A nanobody against the N-terminal strand of a DUF4180 protein

A leucine stood near the very start of the target chain, in a strand whose backbone was open to pairing, with a helix close by. The target was a DUF4180 domain-containing protein from Bacteroidota, possibly a single domain of it, and the binder was a nanobody. All structures and binding effects here were computed, and none was tested by experiment.

The target sequence: MQLIAHRIANKNIAELIISKEIFTTLEDATDLMGDVYYQGFDKLIVYQKNINPSFFDLKTKLAGEILQKFATYKLQLAIVGDFNFDSKSLTDFIYESNKGNLINFKSTLQLALN

The starting nanobody: QVKLEESGGGSVQTGGSLRLTCAASGRTSSIKTMGWFRQAPGKEREFVSGIGTRGSSTGYADSVKGRFTISRDNAKNTVDLQMNSLKPEDTAIYYCAAGRGKIIIRNSEFWDYWGQGTQVTVSS

Computed backbone of the complex, before any changes:
């Protein structure tokens, strides 16, 4: 597990570089968030390709539980990927999430850094 | 305090191999990550490789992946960099680094302790 740090507009942003799957459980995600927070980052960028697919299945409630932890740490999350889903509930969730700053879904790293 | 001391640098021809060793001494219980950076003349210091506390977490710069192998001996408080298939572009001063954080961060400013460096020269 590696990070690339980006310093933009007084924010420390961590880009996660990993070959393994993340967000497999709430405990796994909480451990990652704790480590990122302890290293002084304000925002975590992860790639959709590394995320456990159950995160995107809203019936599992995994996304809701993980996002509550991001809110608790006051740690922003951006997911970089393609987000071509057939689920209306997931599409609406992505749209509403992108109105705020807690979790964002972006097509490129450059957009996620902003 | 923590002191890092590099050894194993030197001169080799293209295609050759070198093994760098970094020994940590002092209050080493705080060290979570160890790694290597390098700096060629006129260039910024760049990440080469890093390793976590248990040795199971490793990271490599794309330019060295598949040619370099990092390993760690927690009992000896050492980290090694085995450098194979060396190229003239690998010529640099190699610095050992250690961090108190668990995550390998590629940016040099996130590493807390540094060695004095060892020269590696790869000739054509």
């Amino acid at each position: 597990m590696q990070l690339i740090a980006h310093r933009i507009a007084n924010k420390n942003i961590a880009e996660l570089i990993i070959s393994k799957e993340i967000f497999t459980t709430l405990e796994d995600a909480t451990d990652l968030m704790g480590d990122v927070y302890y290293q002084g980052f304000d925002k975590l960028i992860v790639y959709q390709k590394n995320i456990n697919p159950s995160f995107f299945d809203l019936k599992t409630k995994l996304a809701g539980e993980i996002l509550q932890k991001f809110a608790t740490y006051k740690l922003q999350l951006a997911i970089v990927g393609d987000f071509n889903f057939d689920s209306k509930s997931l599409t609406d969730f992505i749209y509403e999430s992108n109105k705020g700053n807690l979790i964002n879904f972006k097509s490129t790293l450059q957009l996620a850094l902003n | 305090q923590v002191k890092l001391e590099e050894s194993g640098g030197g001169s080799v021809q293209t295609g050759g191999s070198l093994r760098l060793t970094c020994a940590a001494s002092g209050r080493t219980s705080s060290i979570k990550t160890m790694g290597w950076f390098r700096q060629a003349p006129g260039k910024e210091r760049e990440f080469v490789s890093g390793i976590g506390t248990r040795g199971s977490s490793t990271g490599y710069a794309d330019s060295v992946k598949g040619r370099f192998t990092i390993s760690r001996d927690n009992a000896k408080n050492t980290v090694d960099l085995q450098m194979n298939s060396l190229k003239p572009e690998d010529t640099a001063i190699y610095y050992c680094a250690a961090g108190r954080g668990k995550i390998i961060i590629r940016n040099s400013e996130f590493w807390d302790y540094w060695g004095q460096g060892t020269q590696v020269t790869v000739s054509s």

Numbering ran sequentially along each chain, without an antibody scheme. That leucine was Leu3, and the nanobody's CDR3 loop lay along it, reaching from Met1 to Ala5 and across to Asp35, Gln39 and Phe41. Each mutant was compared with the parent sequence, meaning the best design up to that point.

We began with I104K in CDR3, where Ile104 rested against the target's Gln2 and shared a backbone hydrogen bond with Leu3. The calculation strongly disfavored it, and no reliable binding arrangement emerged. A flexible, charged side chain may have been a poor support for the paired backbone.

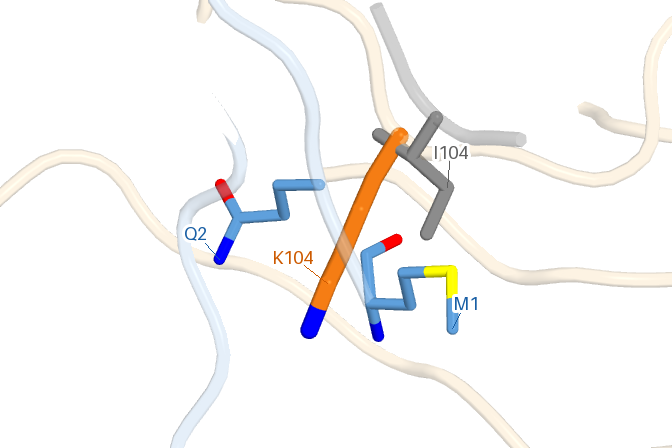
I104K overlaid on the parent's pose near target Met1 and Gln2, with the old side chain gray, the new one orange and target residues blue. These views use one predicted model apiece and draw its polar contacts as dashes; the text follows the consensus of the predictions, so the two can differ.

R106V replaced a CDR3 arginine that hydrogen-bonded to the target's Gln2, paired with Leu3 and leaned on Ile4. This mutant was favored and became the parent sequence. Valine kept the pairing and packed against Gln2 and Ile4, while the backbones of binder Thr58, Tyr60 and Ile103 gained hydrogen bonds to Met1, Gln2 and Gln39, respectively. A compact, beta-branched hydrophobe probably suited this strand-like stretch.

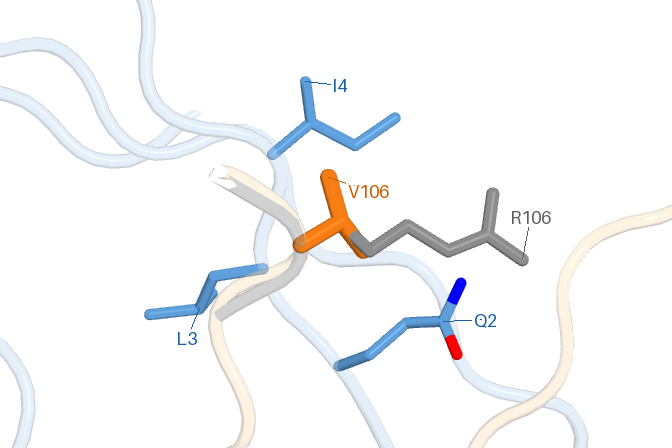
R106V beside target Gln2, Leu3 and Ile4.

I104P returned to the isoleucine touching the target's Gln2 and Leu3. The calculation favored proline, and it was carried forward. Both contacts survived, the Leu3 bond presumably through proline's carbonyl. The backbones of binder Lys102 and Ile103 now bonded to Asp35, though Ile103 let go of Gln39. The ring may have fixed a useful loop shape, which lysine could not do.

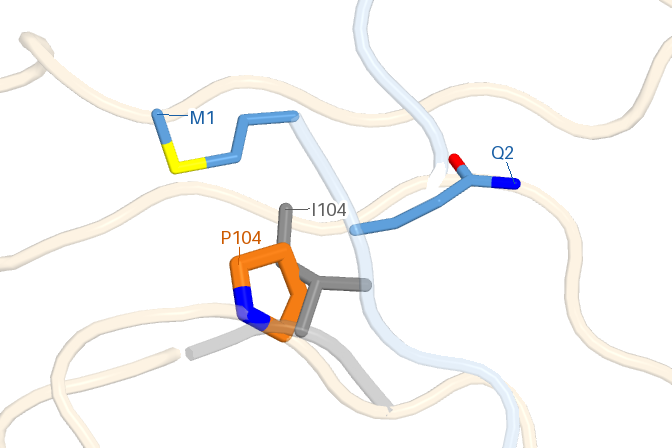
I104P beside target Met1 and Gln2.

T58L+G101Q+I105T altered three binder residues. Thr58 in CDR2 paired with the target's Met1, Gly101 in CDR3 grazed Asp35 and Gln39, and Ile105 nestled against Leu3, Gln39 and Phe41. The combination was heavily disfavored and could not be placed with confidence. Crowding at 101 or polarity at 105 was plausible, but their effects were inseparable.

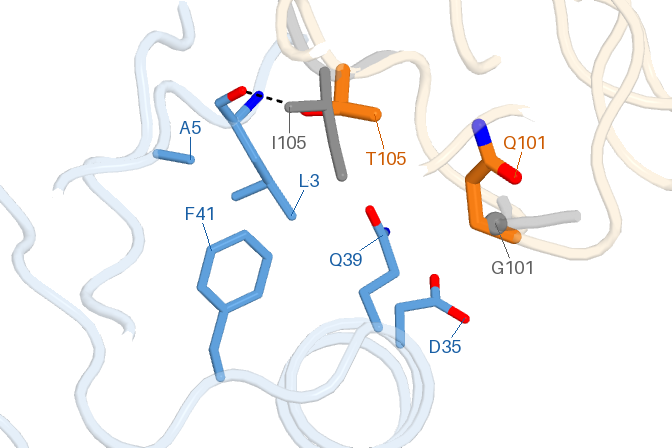
I105T and G101Q with target Leu3, Ala5, Asp35, Gln39 and Phe41.

V106T put a hydroxyl in place of a methyl on the valine that paired with the target's Leu3 and covered Gln2 and Ile4. It was disfavored. The contacts were unchanged, so the cost may have come from holding a polar group against hydrophobic Ile4.

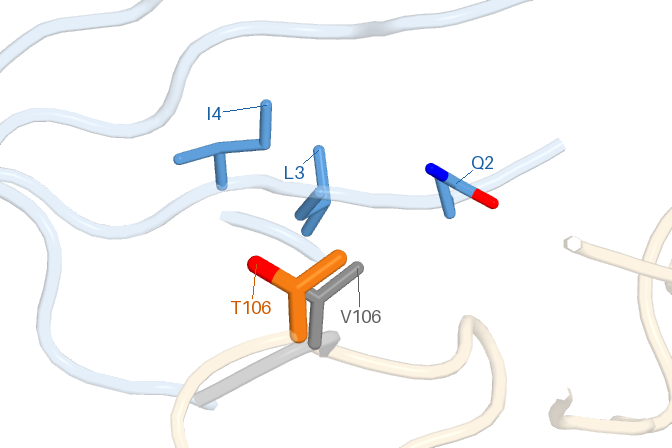
V106T beside target Gln2, Leu3 and Ile4.

Farther along CDR3, F110Y added a hydroxyl to the ring lying on the target's Ala5 and Phe41. The calculation was indifferent, and phenylalanine stayed. Tyrosine touched the same residues, its hydroxyl apparently neither helping nor interfering.

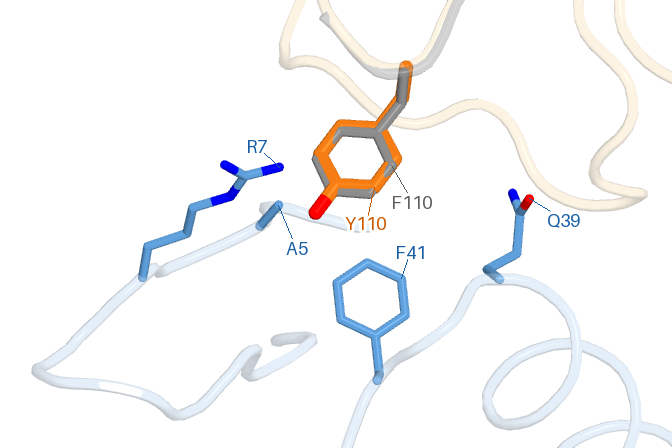
F110Y with target Ala5, Arg7, Gln39 and Phe41.

S57N changed a CDR2 serine that by now only brushed the target's Met1. The result was neutral, and the parent sequence was retained. Asparagine did settle against Met1, but that contact seemed to be worth little.

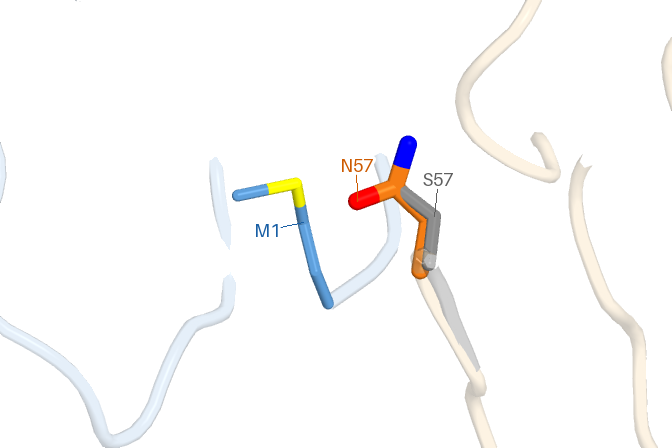
S57N beside target Met1.

R100L+V106T+N107G combined changes in CDR3. Arg100 skimmed the target's Tyr38, Val106 lay along Gln2, Leu3 and Ile4, and Asn107 packed on Ala5 and hydrogen-bonded to its backbone. This mutant was strongly disfavored. Leu100 stayed peripheral and Gly107 had no stable partner, although Thr106 bonded to Ala5 and binder Glu109 formed a salt bridge with Arg7. V106T alone had cost less, suggesting that one or both of the other replacements added to the damage.

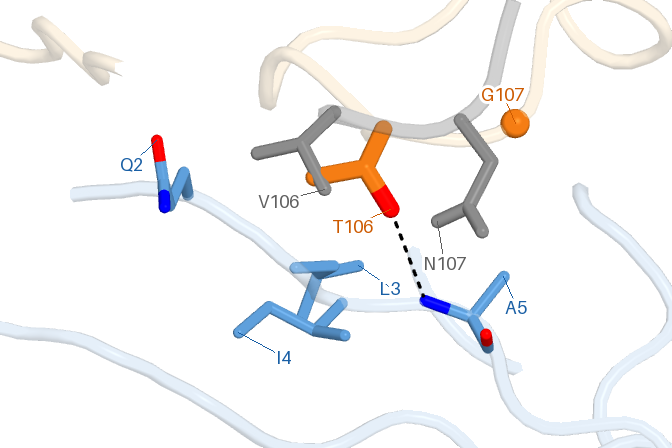
V106T and N107G along target Gln2, Leu3, Ile4 and Ala5.

P104R+V106M+N107D rewrote the binder residues that tracked the target strand from Gln2 to Ala5. The calculation disfavored it by a wide margin. The nanobody took a different pose, with salt bridges from Arg104 to Asp42 and from Asp107 to Arg7, and with Met106 shifted toward Ala5, His6, Arg7 and Asn12. The new charge pairs apparently did not make up for leaving Leu3.

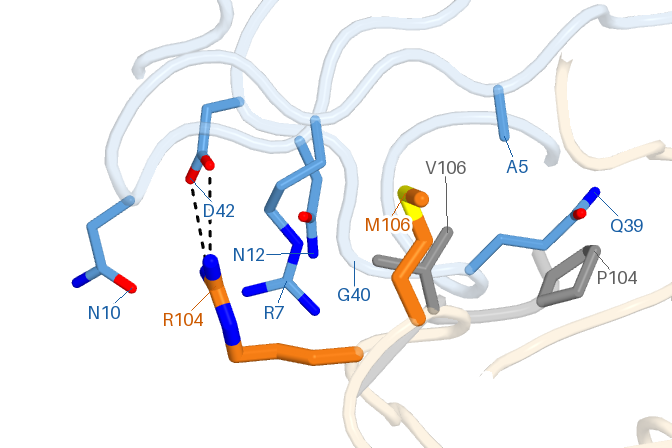
V106M and P104R, with the old binder overlaid on the new pose, near target Ala5, Arg7, Asn12 and Asp42.

N107W exchanged the small amide bonded to the target's Ala5 for a large aromatic ring. It was sharply disfavored, with no dependable pose. Tryptophan probably lacked room and could not reproduce asparagine's hydrogen bond.

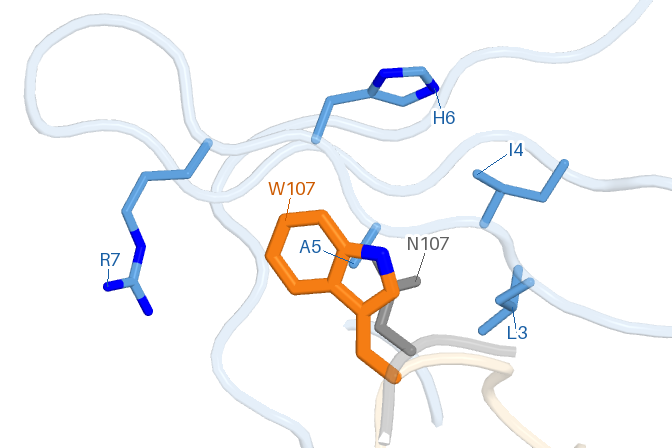
N107W along the target from Leu3 to Arg7.

In CDR2, G59K placed a long side chain where glycine had made glancing contact with the target's Met1 and Gln2. This too was strongly disfavored, and the model found no convincing complex. The backbone there may have run too close to the target to admit lysine.

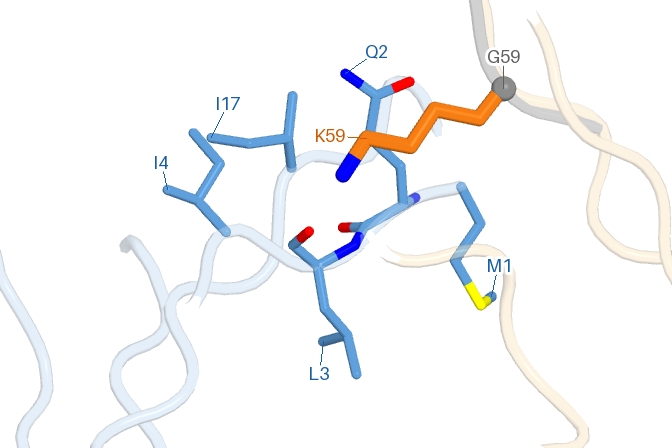
G59K overlaid on the parent's pose near target Met1, Gln2, Leu3, Ile4 and Ile17.

G101E introduced an acid at the binder glycine that skirted the target's Asp35 and Gln39. The calculation came down heavily against it, leaving the binding mode unresolved. Repulsion from Asp35 was one possible cause, and the loss of glycine's small size and flexibility was another.

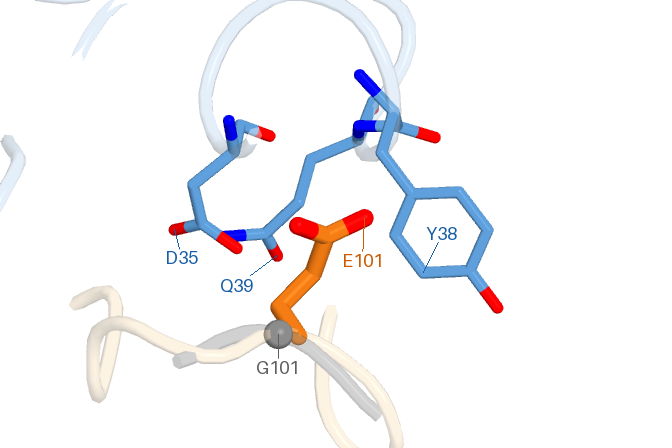
G101E overlaid on the parent's pose near target Asp35, Tyr38 and Gln39.

V106N set an amide where valine met the target's Gln2, Leu3 and Ile4. It was strongly disfavored. Asparagine kept the Leu3 and Ile4 contacts and added a hydrogen bond to Ala5's backbone, but lost the packing on Gln2. Together with arginine and threonine, it suggested that nonpolar fit mattered more here than side-chain hydrogen bonds.

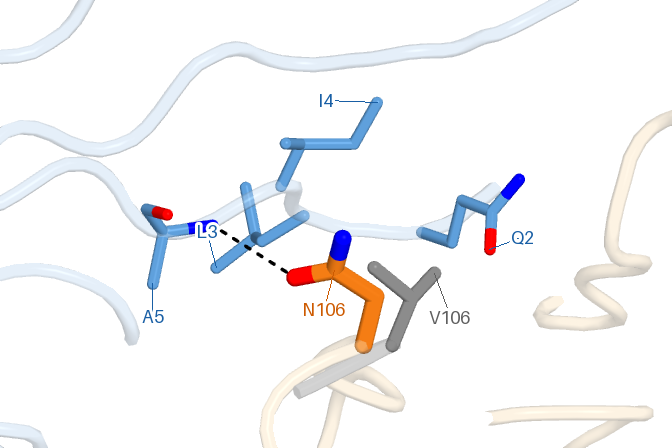
V106N along target Gln2, Leu3, Ile4 and Ala5.

G101R brought a positive charge to the glycine near the target's Asp35 and Gln39. The mutant was markedly disfavored. Arginine lay against Gln39, and binder Arg54 and Lys102 formed salt bridges with Asp35, but the backbone bonds from Lys102 and Ile103 to Asp35 disappeared. Since both charges had fared badly, bulk or altered loop shape seemed the likelier problem.

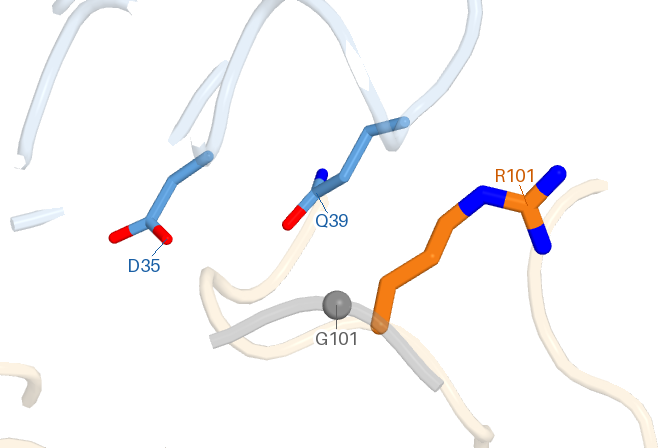
G101R beside target Asp35 and Gln39.

G101K put lysine at the same lightly touching glycine. It was disfavored, though less severely than arginine. Lysine packed on the target's Gln39 and bonded to its backbone, while binder Lys102 formed a salt bridge with Asp35. Again the backbone bonds to Asp35 were lost, consistent with a side chain at 101 displacing the loop.

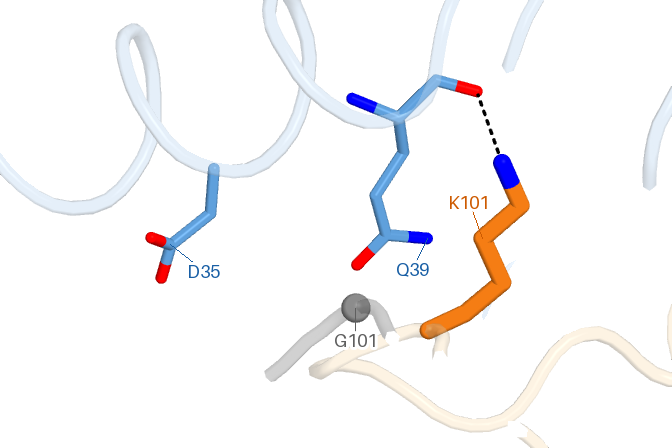
G101K beside target Asp35 and Gln39.

R100F swapped the CDR3 arginine at the fringe of the target's Tyr38 for an aromatic residue. The calculation strongly disfavored it and gave no trustworthy pose. So faint an original contact did not explain the result.

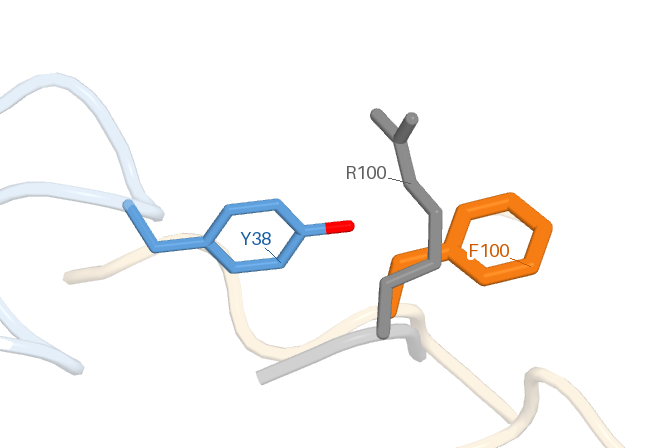
R100F overlaid on the parent's pose near target Tyr38.

S57N+T58E+I105V changed the CDR2 serine and threonine beside the target's Met1, along with the CDR3 isoleucine on Leu3, Gln39 and Phe41. This mutant was favored and became the parent sequence. Asn57 rested on Met1, Glu58 preserved the backbone pairing, and Val105 kept Leu3 and Phe41 while releasing Gln39. Binder Ile103 regained its backbone bond to Gln39, perhaps because valine left room. S57N had been neutral alone, but no single replacement could be credited.

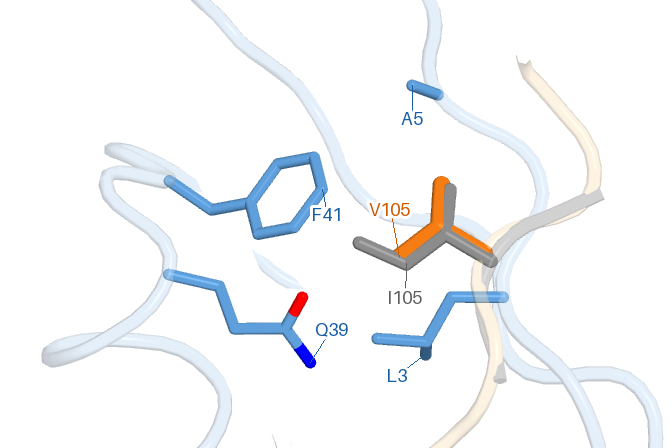
I105V with target Leu3, Ala5, Gln39 and Phe41.

G59S+R100F+I103S altered the binder glycine near the target's Met1 and Gln2, the arginine now resting on Tyr38, and the isoleucine spanning Met1, Gln2, Leu3 and Asp35. The calculation disfavored it. Ser59 hydrogen-bonded to Gln2, Phe100 lay on Tyr38, and Ser103 kept its backbone bonds and added a side-chain bond to Asp35. However, position 103 no longer covered Met1 or Gln2, and binder Asn57 and Pro104 lost their packing on those residues. That thinning may have outweighed the polar gains, though the replacements were not separated on this parent.

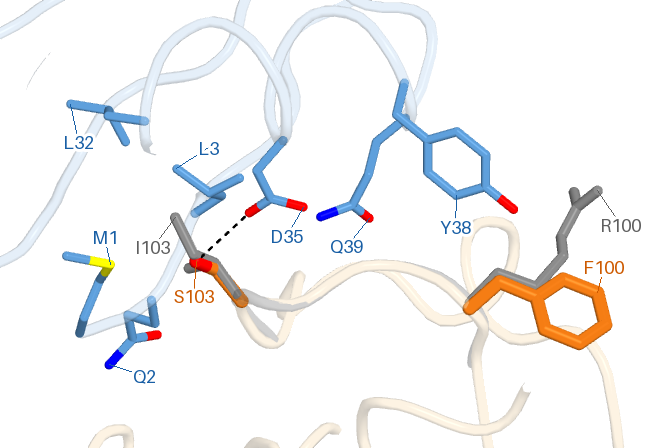
I103S and R100F with target Met1, Gln2, Leu3, Leu32, Asp35, Tyr38 and Gln39.

F110L removed the binder's aromatic ring from the target's Ala5 and Phe41. It was neither favored nor disfavored, and phenylalanine was kept. Leucine hardly reached either residue, and binder Val105 lost contact with Phe41, so close packing at this edge appeared dispensable.

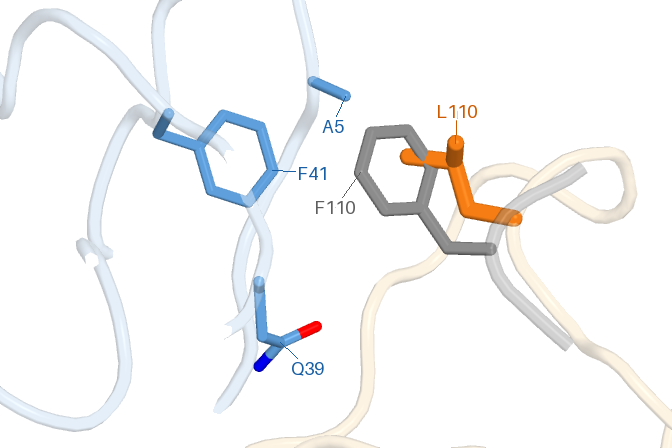
F110L with target Ala5, Gln39 and Phe41.

The best design overall was S57N+T58E+I104P+I105V+R106V. The calculation strongly favored it over the starting nanobody and modeled its interface with confidence.

Its sequence: QVKLEESGGGSVQTGGSLRLTCAASGRTSSIKTMGWFRQAPGKEREFVSGIGTRGSNEGYADSVKGRFTISRDNAKNTVDLQMNSLKPEDTAIYYCAAGRGKIPVVNSEFWDYWGQGTQVTVSS

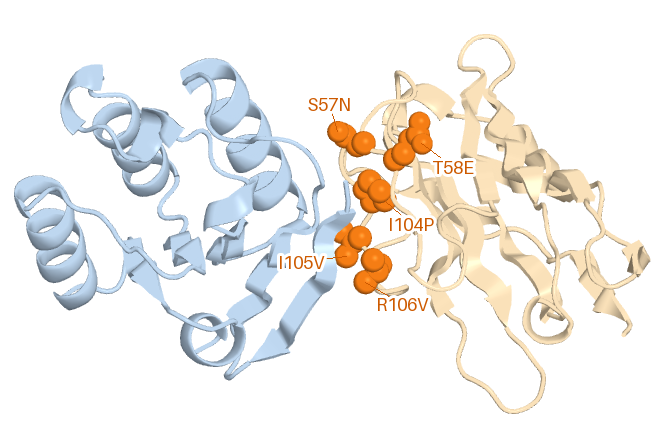
The final complex, with the target pale blue, the binder pale orange and side chains that differ from the start as orange spheres.

Taken together, the predictions favored a binder that followed the target's first strand backbone to backbone, with positions 104 and 106 paired to Leu3 and position 58 to Met1. Proline suited 104, and valine suited 106, over Gln2 and Ile4. The preferred designs also kept a branched hydrophobe at 103 across Met1 and Leu3, valine or isoleucine at 105 against Leu3 and Phe41, and asparagine at 107 bonded to Ala5. Glycine at 101 appeared to let the loop's backbone reach Asp35, while 57 and 110 tolerated the alternatives tried.

The predictions argued against lysine at 104, polar residues at 106, long side chains at 59 or 101, bulk at 107, and phenylalanine in place of Arg100. Extra salt bridges and side-chain hydrogen bonds did not pay when they came at the expense of backbone pairing or close nonpolar packing.